Editing a minibinder against a bacterial DUF3024 domain-containing protein

Target, the DUF3024 domain-containing protein: MAFSEFEQKRYEKIVGSYIETRRPEPRIRDKLDISYRISGQSIEVFEVRPNWRDSSIIHEHPIAKATYVRTKNNWKIYWMRADLKWHGYEPDSTVKTLEQFIGVIDTDEFGCFWG

Starting binder: QTEKEKFEEYKEAVRRIARRLRKEGDFDEEELEAKLKEAAEDPDIERRMREVGITPDSAMRLIRREYRKEQ

Folding the sequences together gives this model.
């Protein structure tokens, strides 16, 4: 079930605030940026880069995903592995709050999200 | 061995390599890049990376981060 309007606005504020702290300076954002997307019950964080040969082609490179699990009232954390598939983030596979998800990816204890 | 334990052992191996590199010297960025590439080819690190699904580039970034903490 998709997020309510209230839930979506709340989550946009939480994740959007964090993304703003990681975004590069405005002058280089046309070459590298960070963004997020809310879809269904998931929030995905990704890098945005133009193609080096054709700047009209934009690439989105997945970094992290949090999926809300209503029956457990928690969030499952995923990361993108070299096989280009989402995998559960084994060190902290679930967290109770979206703020905790932000904390996990920001700390990036094992270099899985930002390096 | 649990998946979480594999991640912890991987991190501990990264810390050992970072400490070794710090003892070897205070490298500039080009020298450090070369040392990191060599370190990521170490059979023990390569095995641990494979077990947890970490790429060599990600491992190099983590070793660099730990090396800088050893100042």
């Amino acid at each position: 079930m998709a997020f309510s309007e209230f839930e979506q606005k709340r989550y946009e504020k939480i994740v959007g605030s964090y993304i703003e702290t990681r975004r590069p300076e405005p002058r280089i954002r046309d070459k590298l940026d960070i963004s997020y997307r809310i879809s269904g019950q998931s929030i995905e964080v990704f890098e945005v880069r133009p193609n080096w040969r054709d700047s009209s082609i934009i690439h989105e490179h997945p970094i992290a995903k949090a999926t809300y699990v209503r029956t457990k009232n928690n969030w499952k954390i995923y990361w993108m592995r070299a096989d280009l598939k989402w995998h559960g983030y084994e060190p902290d596979s679930t967290v109770k709050t979206l703020e905790q998800f932000i904390g996990v990816i920001d700390t990036d204890e094992f270099g899985c999200f930002w390096g | 061995q649990t998946e979480k334990e594999k991640f912890e052992e991987y991190k501990e191996a990264v810390r050992r390599i970072a400490r070794r590199l710090r003892k070897e010297g205070d490298f500039d960025e080009e020298e450090l890049e070369a040392k990191l590439k060599e370190a990521a080819e170490d059979p023990d690190i390569e095995r641990r990376m494979r077990e947890v699904g970490i790429t060599p580039d990600s491992a190099m970034r983590l070793i660099r981060r730990e090396y800088r903490k050893e100042q």

All structures here are computed, so every effect on binding is a prediction rather than a measurement.

Q: Are Y10F and R61L together expected to be affinity-enhancing or affinity-reducing?

A: Expected to be strongly reducing. In the starting binder, Tyr10 on helix 1 grazes target Phe110, and Arg61 on helix 4 rests against target Gly115. The edits remove a hydroxyl and a positive charge, and the variant finds no reliable placement. The starting binder remains the working design.

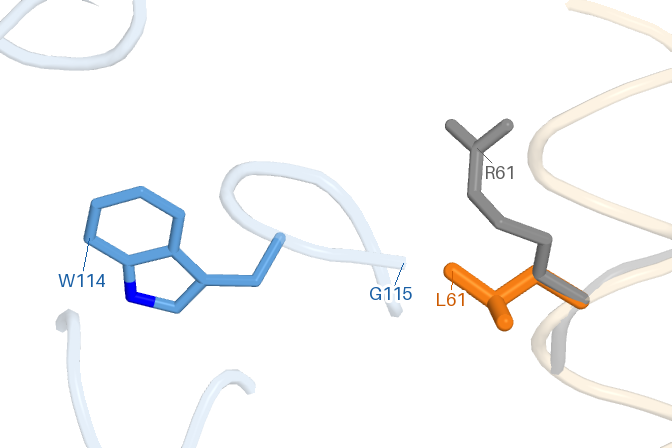
R61L near target Trp114 and Gly115, overlaid on the earlier pose, with the old side chain gray, the new one orange and target residues blue. Each close-up shows one of several predicted models, with close polar atoms joined by dashes; the text goes by what most predictions agree on, which may be fewer bonds.

Q: Does pairing I45M with T55P weaken or strengthen binding to the target?

A: Strengthens it greatly, by prediction. Position 45 on helix 3 makes no lasting target contact either way, and loop residue Pro55 leans on target Ala82 as threonine did. Binder Lys4 now reaches target Glu90, and binder Val52 meets target Trp79. Proline may stiffen the loop helpfully, though neither edit is tested alone. This becomes the working design.

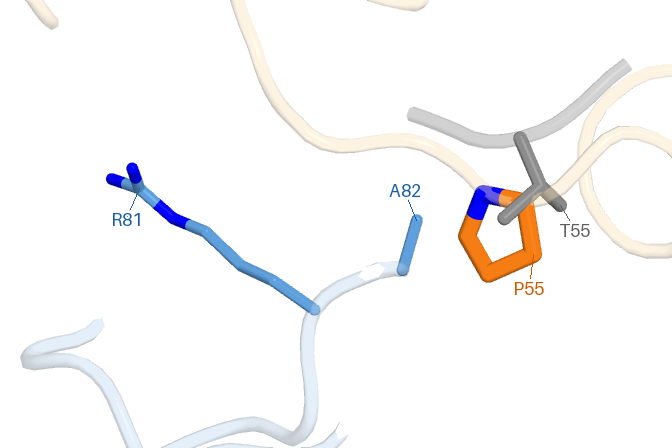
T55P beside target Arg81 and Ala82.

Q: Do K4E and R65L make this binder stickier to the target?

A: No, it is predicted to be far less sticky, with no dependable pose. Binder Lys4 lay against target Glu90 and Pro91, where glutamate could meet repulsion. Binder Arg65 hydrogen-bonded to the backbone of target Asp108 and Glu109, which a leucine side chain cannot do. Both edits are dropped.

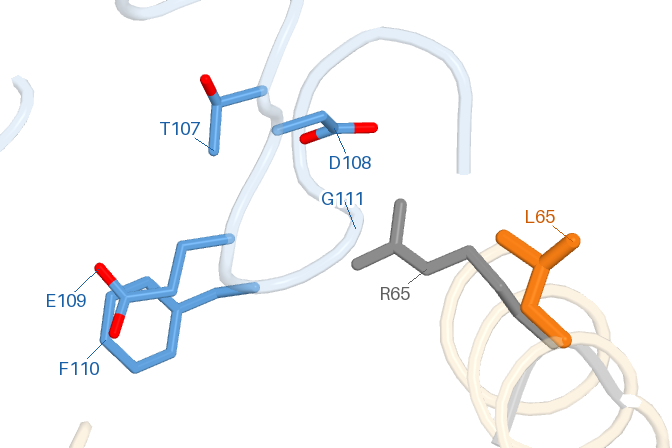
R65L near target Asp108 and Glu109, overlaid on the earlier pose.

Q: Do F7Y and E8D reduce the binder's affinity for the target?

A: Yes, predicted affinity falls sharply, and the placement becomes uncertain. Phe7 on helix 1 nestles among target Trp79, Glu90, Pro91, Phe110 and Cys112, a largely nonpolar pocket that may not accommodate a hydroxyl. Aspartate shortens binder Glu8, which touched target Phe110, while keeping a negative charge near target Glu109. The working design stands.

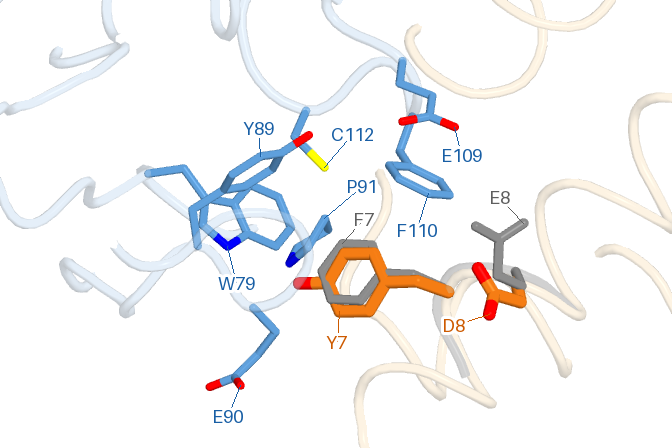
F7Y and E8D with target Trp79, Pro91, Glu109 and Phe110.

Q: Should E3D, F7M and L62R go into the affinity-maturation round?

A: No; they seem to undermine predicted binding badly, leaving no trustworthy pose. Binder Glu3, which touched target Glu90, gets shorter, and binder Phe7 loses its ring. On helix 4, a charged side chain replaces Leu62 against target Phe110. The last two edits plausibly spoil nonpolar packing.

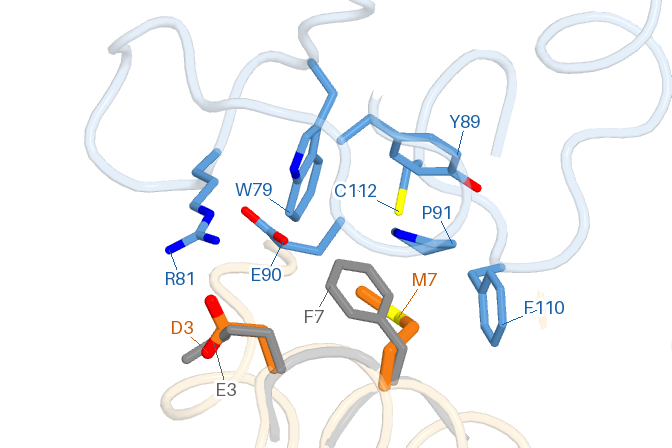
F7M and E3D near target Trp79, Glu90 and Phe110, overlaid on the earlier pose.

Q: What is the verdict on Y10F with S58N: a help, a hindrance, or neither?

A: A predicted help. Binder Phe10 still only brushes target Phe110. On helix 4, Ser58 skimmed target Gly111 and Gly115, whereas Asn58 hydrogen-bonds to the Gly111 backbone and sits against Gly115. The longer amide probably suits this exposed backbone. Binder Ile54 also gains contact with target Cys112, although binder Lys4, Pro55 and Arg65 lose some contacts. Both edits join the working design.

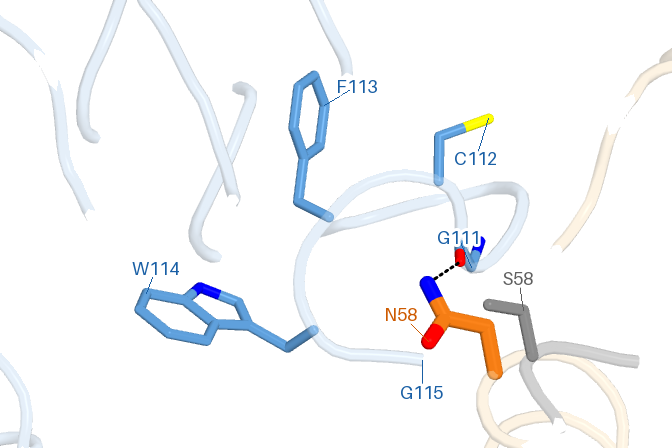
S58N beside target Gly111, Cys112 and Gly115.

Q: Are K11S, G53D and L62M expected to enhance or reduce affinity?

A: Expected to reduce it severely, with no credible pose. Serine cannot reproduce binder Lys11's salt bridge to target Glu109 or its reach to Phe110. The binder's Gly53 makes a backbone-to-backbone hydrogen bond with target Ala82, and a side chain might distort that loop. Methionine also replaces binder Leu62 against target Phe110 and Gly111. None is kept.

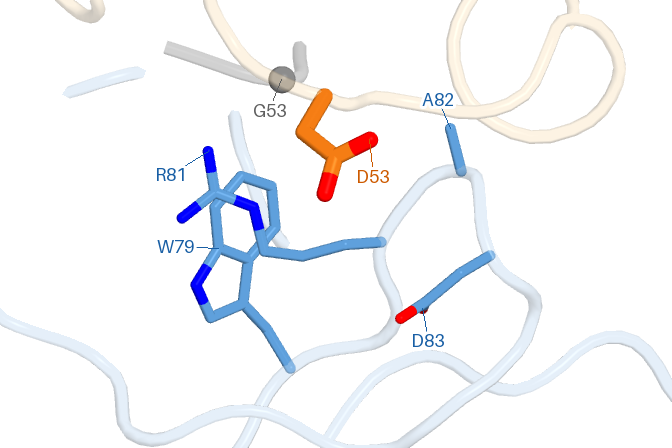
G53D near target Arg81, Ala82 and Asp83.

Q: Do F10M, K11R and R61Y weaken or strengthen binding?

A: They weaken it in the model. Binder Met10 presses more fully on target Phe110, Arg11 preserves the salt bridge to target Glu109, and Tyr61 retains arginine's hydrogen bond to the target Trp114 backbone. However, binder Val52 leaves target Trp79 and binder Asn58 loses its bond to target Gly111, which may outweigh the gains. The working design is unchanged.

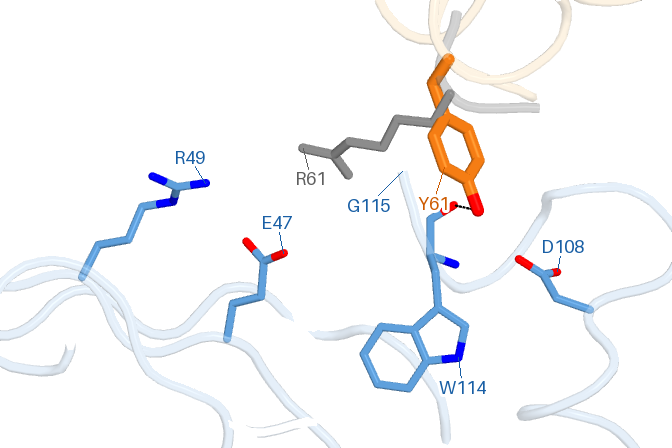
R61Y with target Arg49, Trp114 and Gly115.

Q: Do P55E and R61E make the binder stickier?

A: No, much less sticky by prediction, and no pose is convincing. Binder Pro55 only skirted target Met80, Arg81 and Ala82, but may have shaped its loop. Binder Arg61 sat near the like-charged target Arg49, so a reversal might look attractive. Yet Arg61 also bonded to target Trp114, and target Glu47 nearby could repel a glutamate. Neither edit stays.

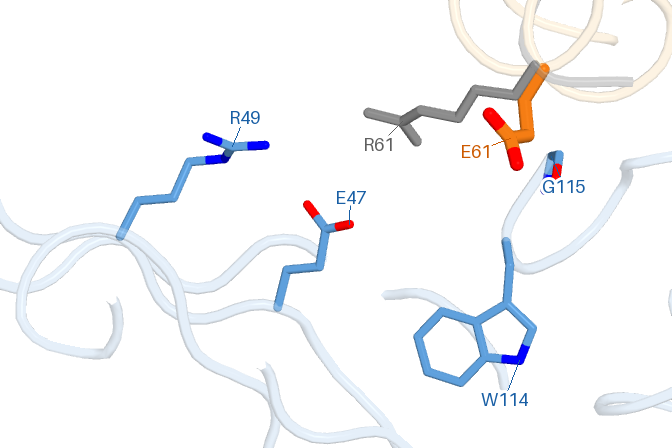
R61E near target Glu47, Arg49 and Trp114, overlaid on the earlier pose.

Q: Do E3M, K11A and I54K reduce affinity for the target?

A: Yes, computed affinity drops steeply, and the binder has no clear placement. Methionine replaces binder Glu3 beside target Glu90, and alanine removes binder Lys11's salt bridge. Loop residue Ile54 lay against target Trp79 and Cys112, where burying lysine's charge is probably costly. All three are set aside.

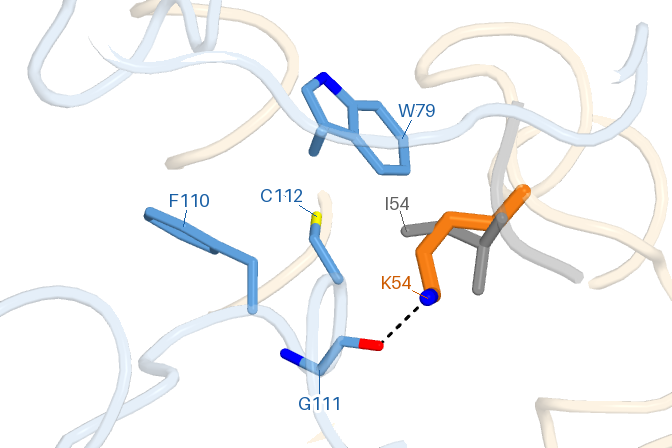
I54K near target Trp79 and Cys112.

Q: Should F7H, E8Q and R61Y be carried into affinity maturation?

A: No; predicted binding suffers heavily, and the binder shifts. Its His7 leaves the pocket and merely grazes target Asp83, while its Gln8 has no stable partner. Binder Tyr61 moves to target His61, Pro62 and Ile63, and binder Lys11 loses its salt bridge. The smaller, more polar ring at position 7 may anchor poorly.

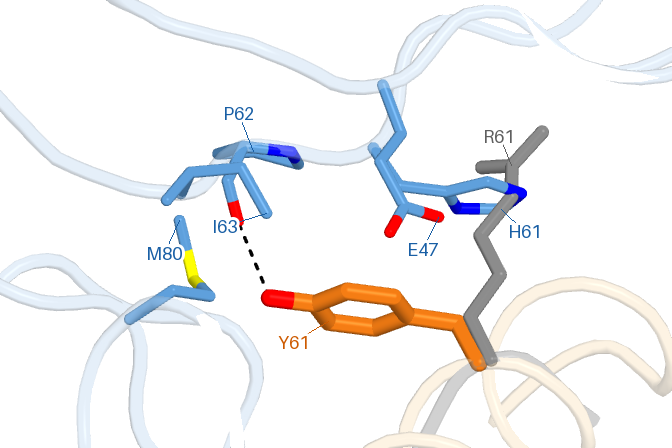
R61Y by target His61, Pro62 and Ile63, with the old binder overlaid on the new pose.

Q: Are F10Y, E41K and N58S a help, a hindrance, or neither?

A: A hindrance, the model suggests. Binder position 10 remains marginal against target Phe110, and position 41 on helix 2 has no persistent target contact. Binder Ser58 gives up the hydrogen bond to target Gly111 and the contact with Gly115. This supports a role for asparagine without isolating it, and the working design keeps Asn58.

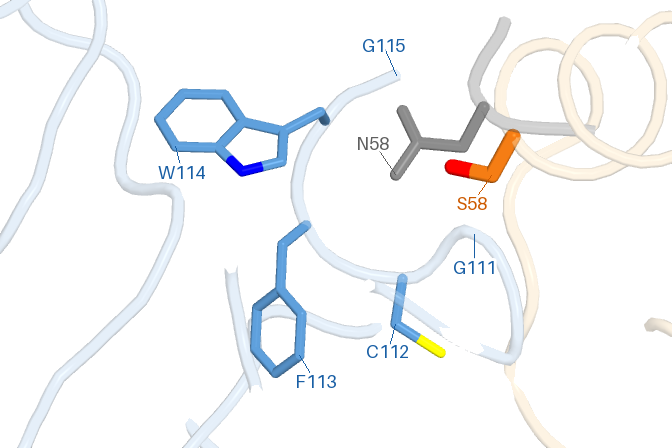
N58S beside target Gly111 and Gly115.

Q: Is F7L with P55T expected to be affinity-enhancing or affinity-reducing?

A: Expected to be strongly reducing, with the pose unresolved. Leucine keeps binder position 7 nonpolar but lacks a flat ring to lay against target Trp79 and Phe110. Threonine may loosen the binder loop beside target Ala82. Both edits are discarded.

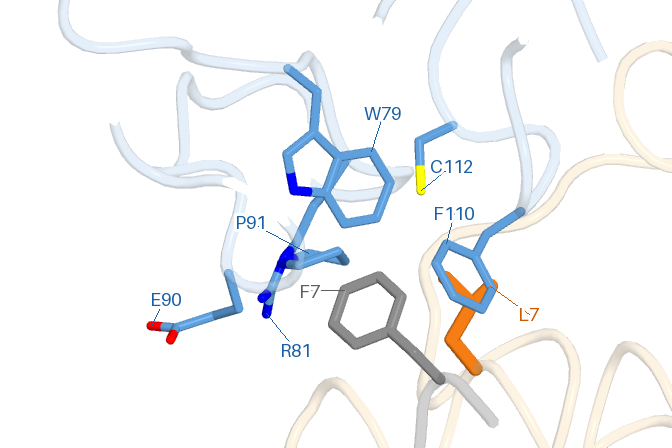
F7L among target Trp79, Pro91 and Phe110, overlaid on the earlier pose.

Q: Do V52A and E66I weaken or strengthen binding?

A: They greatly weaken modelled binding, and no reliable pose emerges. Val52 on helix 3 touches target Trp79 while its backbone bonds to target Arg81. Alanine could keep that bond but covers less of the ring. Binder Glu66 had no regular target contact, so contacts cannot explain any effect there. The working design holds.

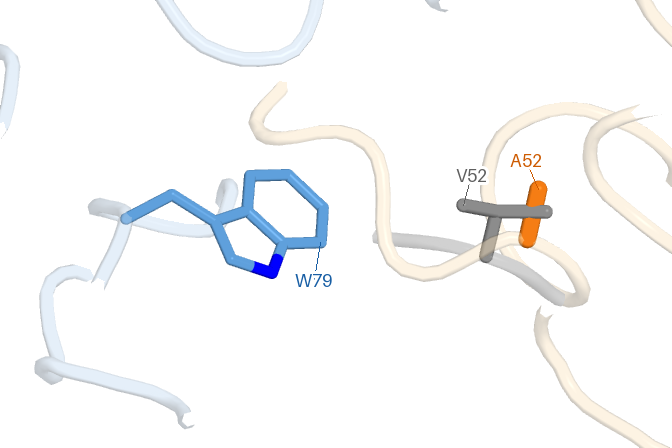
V52A near target Trp79, overlaid on the earlier pose.

Q: Do E3K and R61Y make this binder stickier?

A: No, far less sticky in the prediction, and it docks differently. Although lysine might be expected to attract target Glu90, binder Lys3 loses that contact altogether. Binder Tyr61 abandons target Trp114 and Gly115 for target His61 and Pro62. Every variant with Tyr61 has fared worse, hinting that arginine helps here. Neither edit is kept.

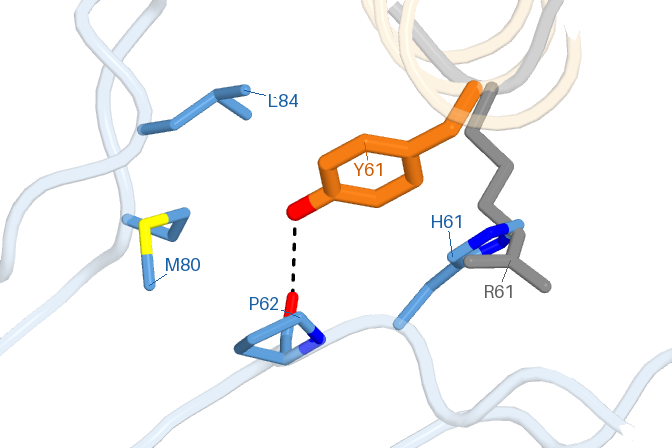
R61Y by target His61 and Pro62, with the old binder overlaid on the new pose.

Q: Do E3M, E8R and L62F reduce the binder's affinity?

A: No, predicted affinity increases. Binder Met3 keeps the contact with target Glu90 without a negative charge. Binder Arg8 only lightly touches target Phe110, but removes the like-charge pairing with Glu109. Binder Phe62 covers target Gly115 as well as Phe110 and Gly111, and binder Asn58 adds a hydrogen bond to the target Cys112 backbone. Less repulsion and broader packing may both contribute. All three enter the working design.

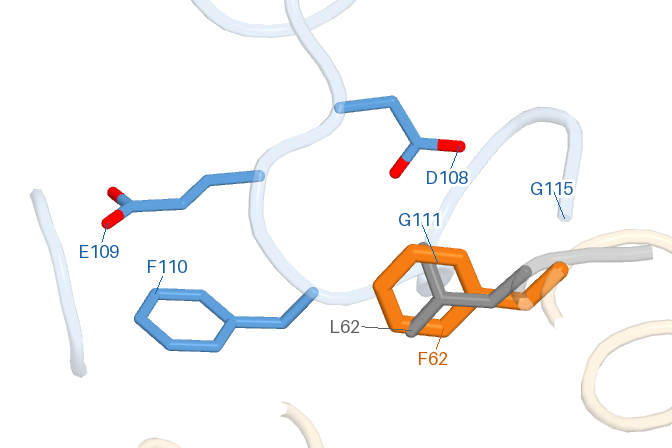
L62F against target Phe110, Gly111 and Gly115.

Q: Should F7V and I54V go into the affinity-maturation round?

A: No; they are predicted to undermine binding severely, leaving the placement in doubt. Binder Phe7 and Ile54 both touch target Trp79 and Cys112, so shrinking them together probably leaves that shared nonpolar patch underfilled.

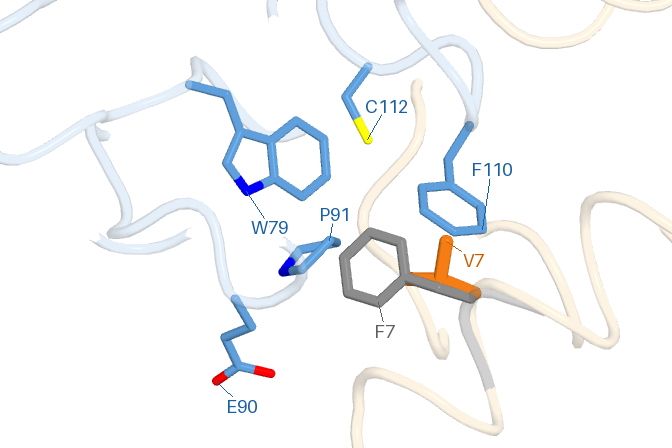
F7V among target Trp79, Phe110 and Cys112, overlaid on the earlier pose.

Q: What about M3E with I54K: a help, a hindrance, or neither?

A: A large predicted hindrance, with no settled pose. Glutamate returns a negative charge beside target Glu90, though earlier working designs tolerated it. Lysine in place of binder Ile54, against target Trp79 and Cys112, is therefore the likelier cause. Both edits are left out.

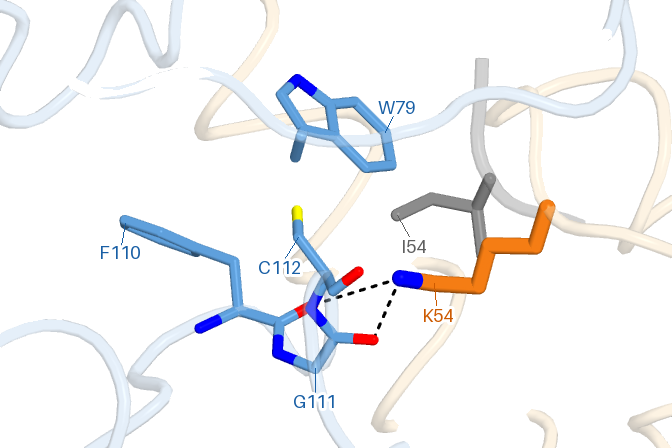
I54K beside target Trp79, Phe110 and Cys112.

The best design overall carries E3M, E8R, Y10F, I45M, T55P, S58N and L62F. It is predicted to bind far better than the starting binder, with a confidently modelled interface.

Final binder: QTMKEKFREFKEAVRRIARRLRKEGDFDEEELEAKLKEAAEDPDMERRMREVGIPPDNAMRFIRREYRKEQ

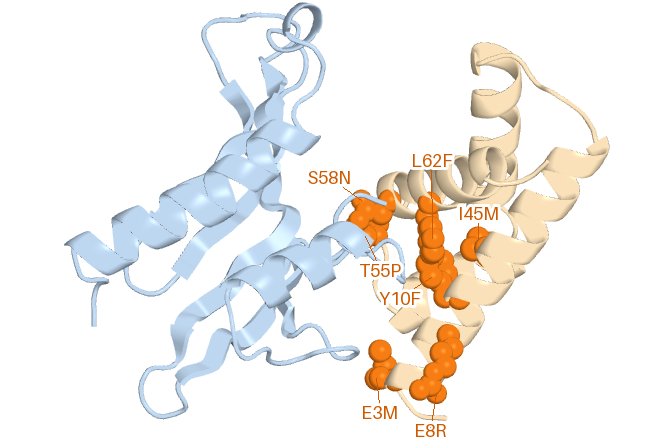
The final complex, with the target pale blue, the binder pale orange and side chains that differ from the start as orange spheres.

The predictions favor a binder that covers the target's nonpolar patch of Trp79, Pro91, Phe110 and Cys112. Binder Phe7 and Phe62 supply aromatic rings, and Val52 and Ile54 supply branched nonpolar side chains. The binder's Gly53 and Pro55 hold its loop against target Ala82.

Around that core, they favor polar side chains that reach the target's backbone and acidic residues. Binder Asn58 bonds to target Gly111 and Cys112, and binder Lys11 pairs with target Glu109. In the final model, binder Arg61 bonds to target Trp114 and forms a salt bridge with Glu47, while binder Arg65 bonds to target Thr107 and Asp108. Methionine at binder position 3 and arginine at 8 are preferred to acids facing target Glu90 and Glu109.

The predictions disfavor replacing binder Phe7, shrinking Val52 or Ile54, putting charge at 54 or 62, and giving up Lys11, Arg61 or Arg65. Because the edits always came in groups, each single-position preference remains an inference.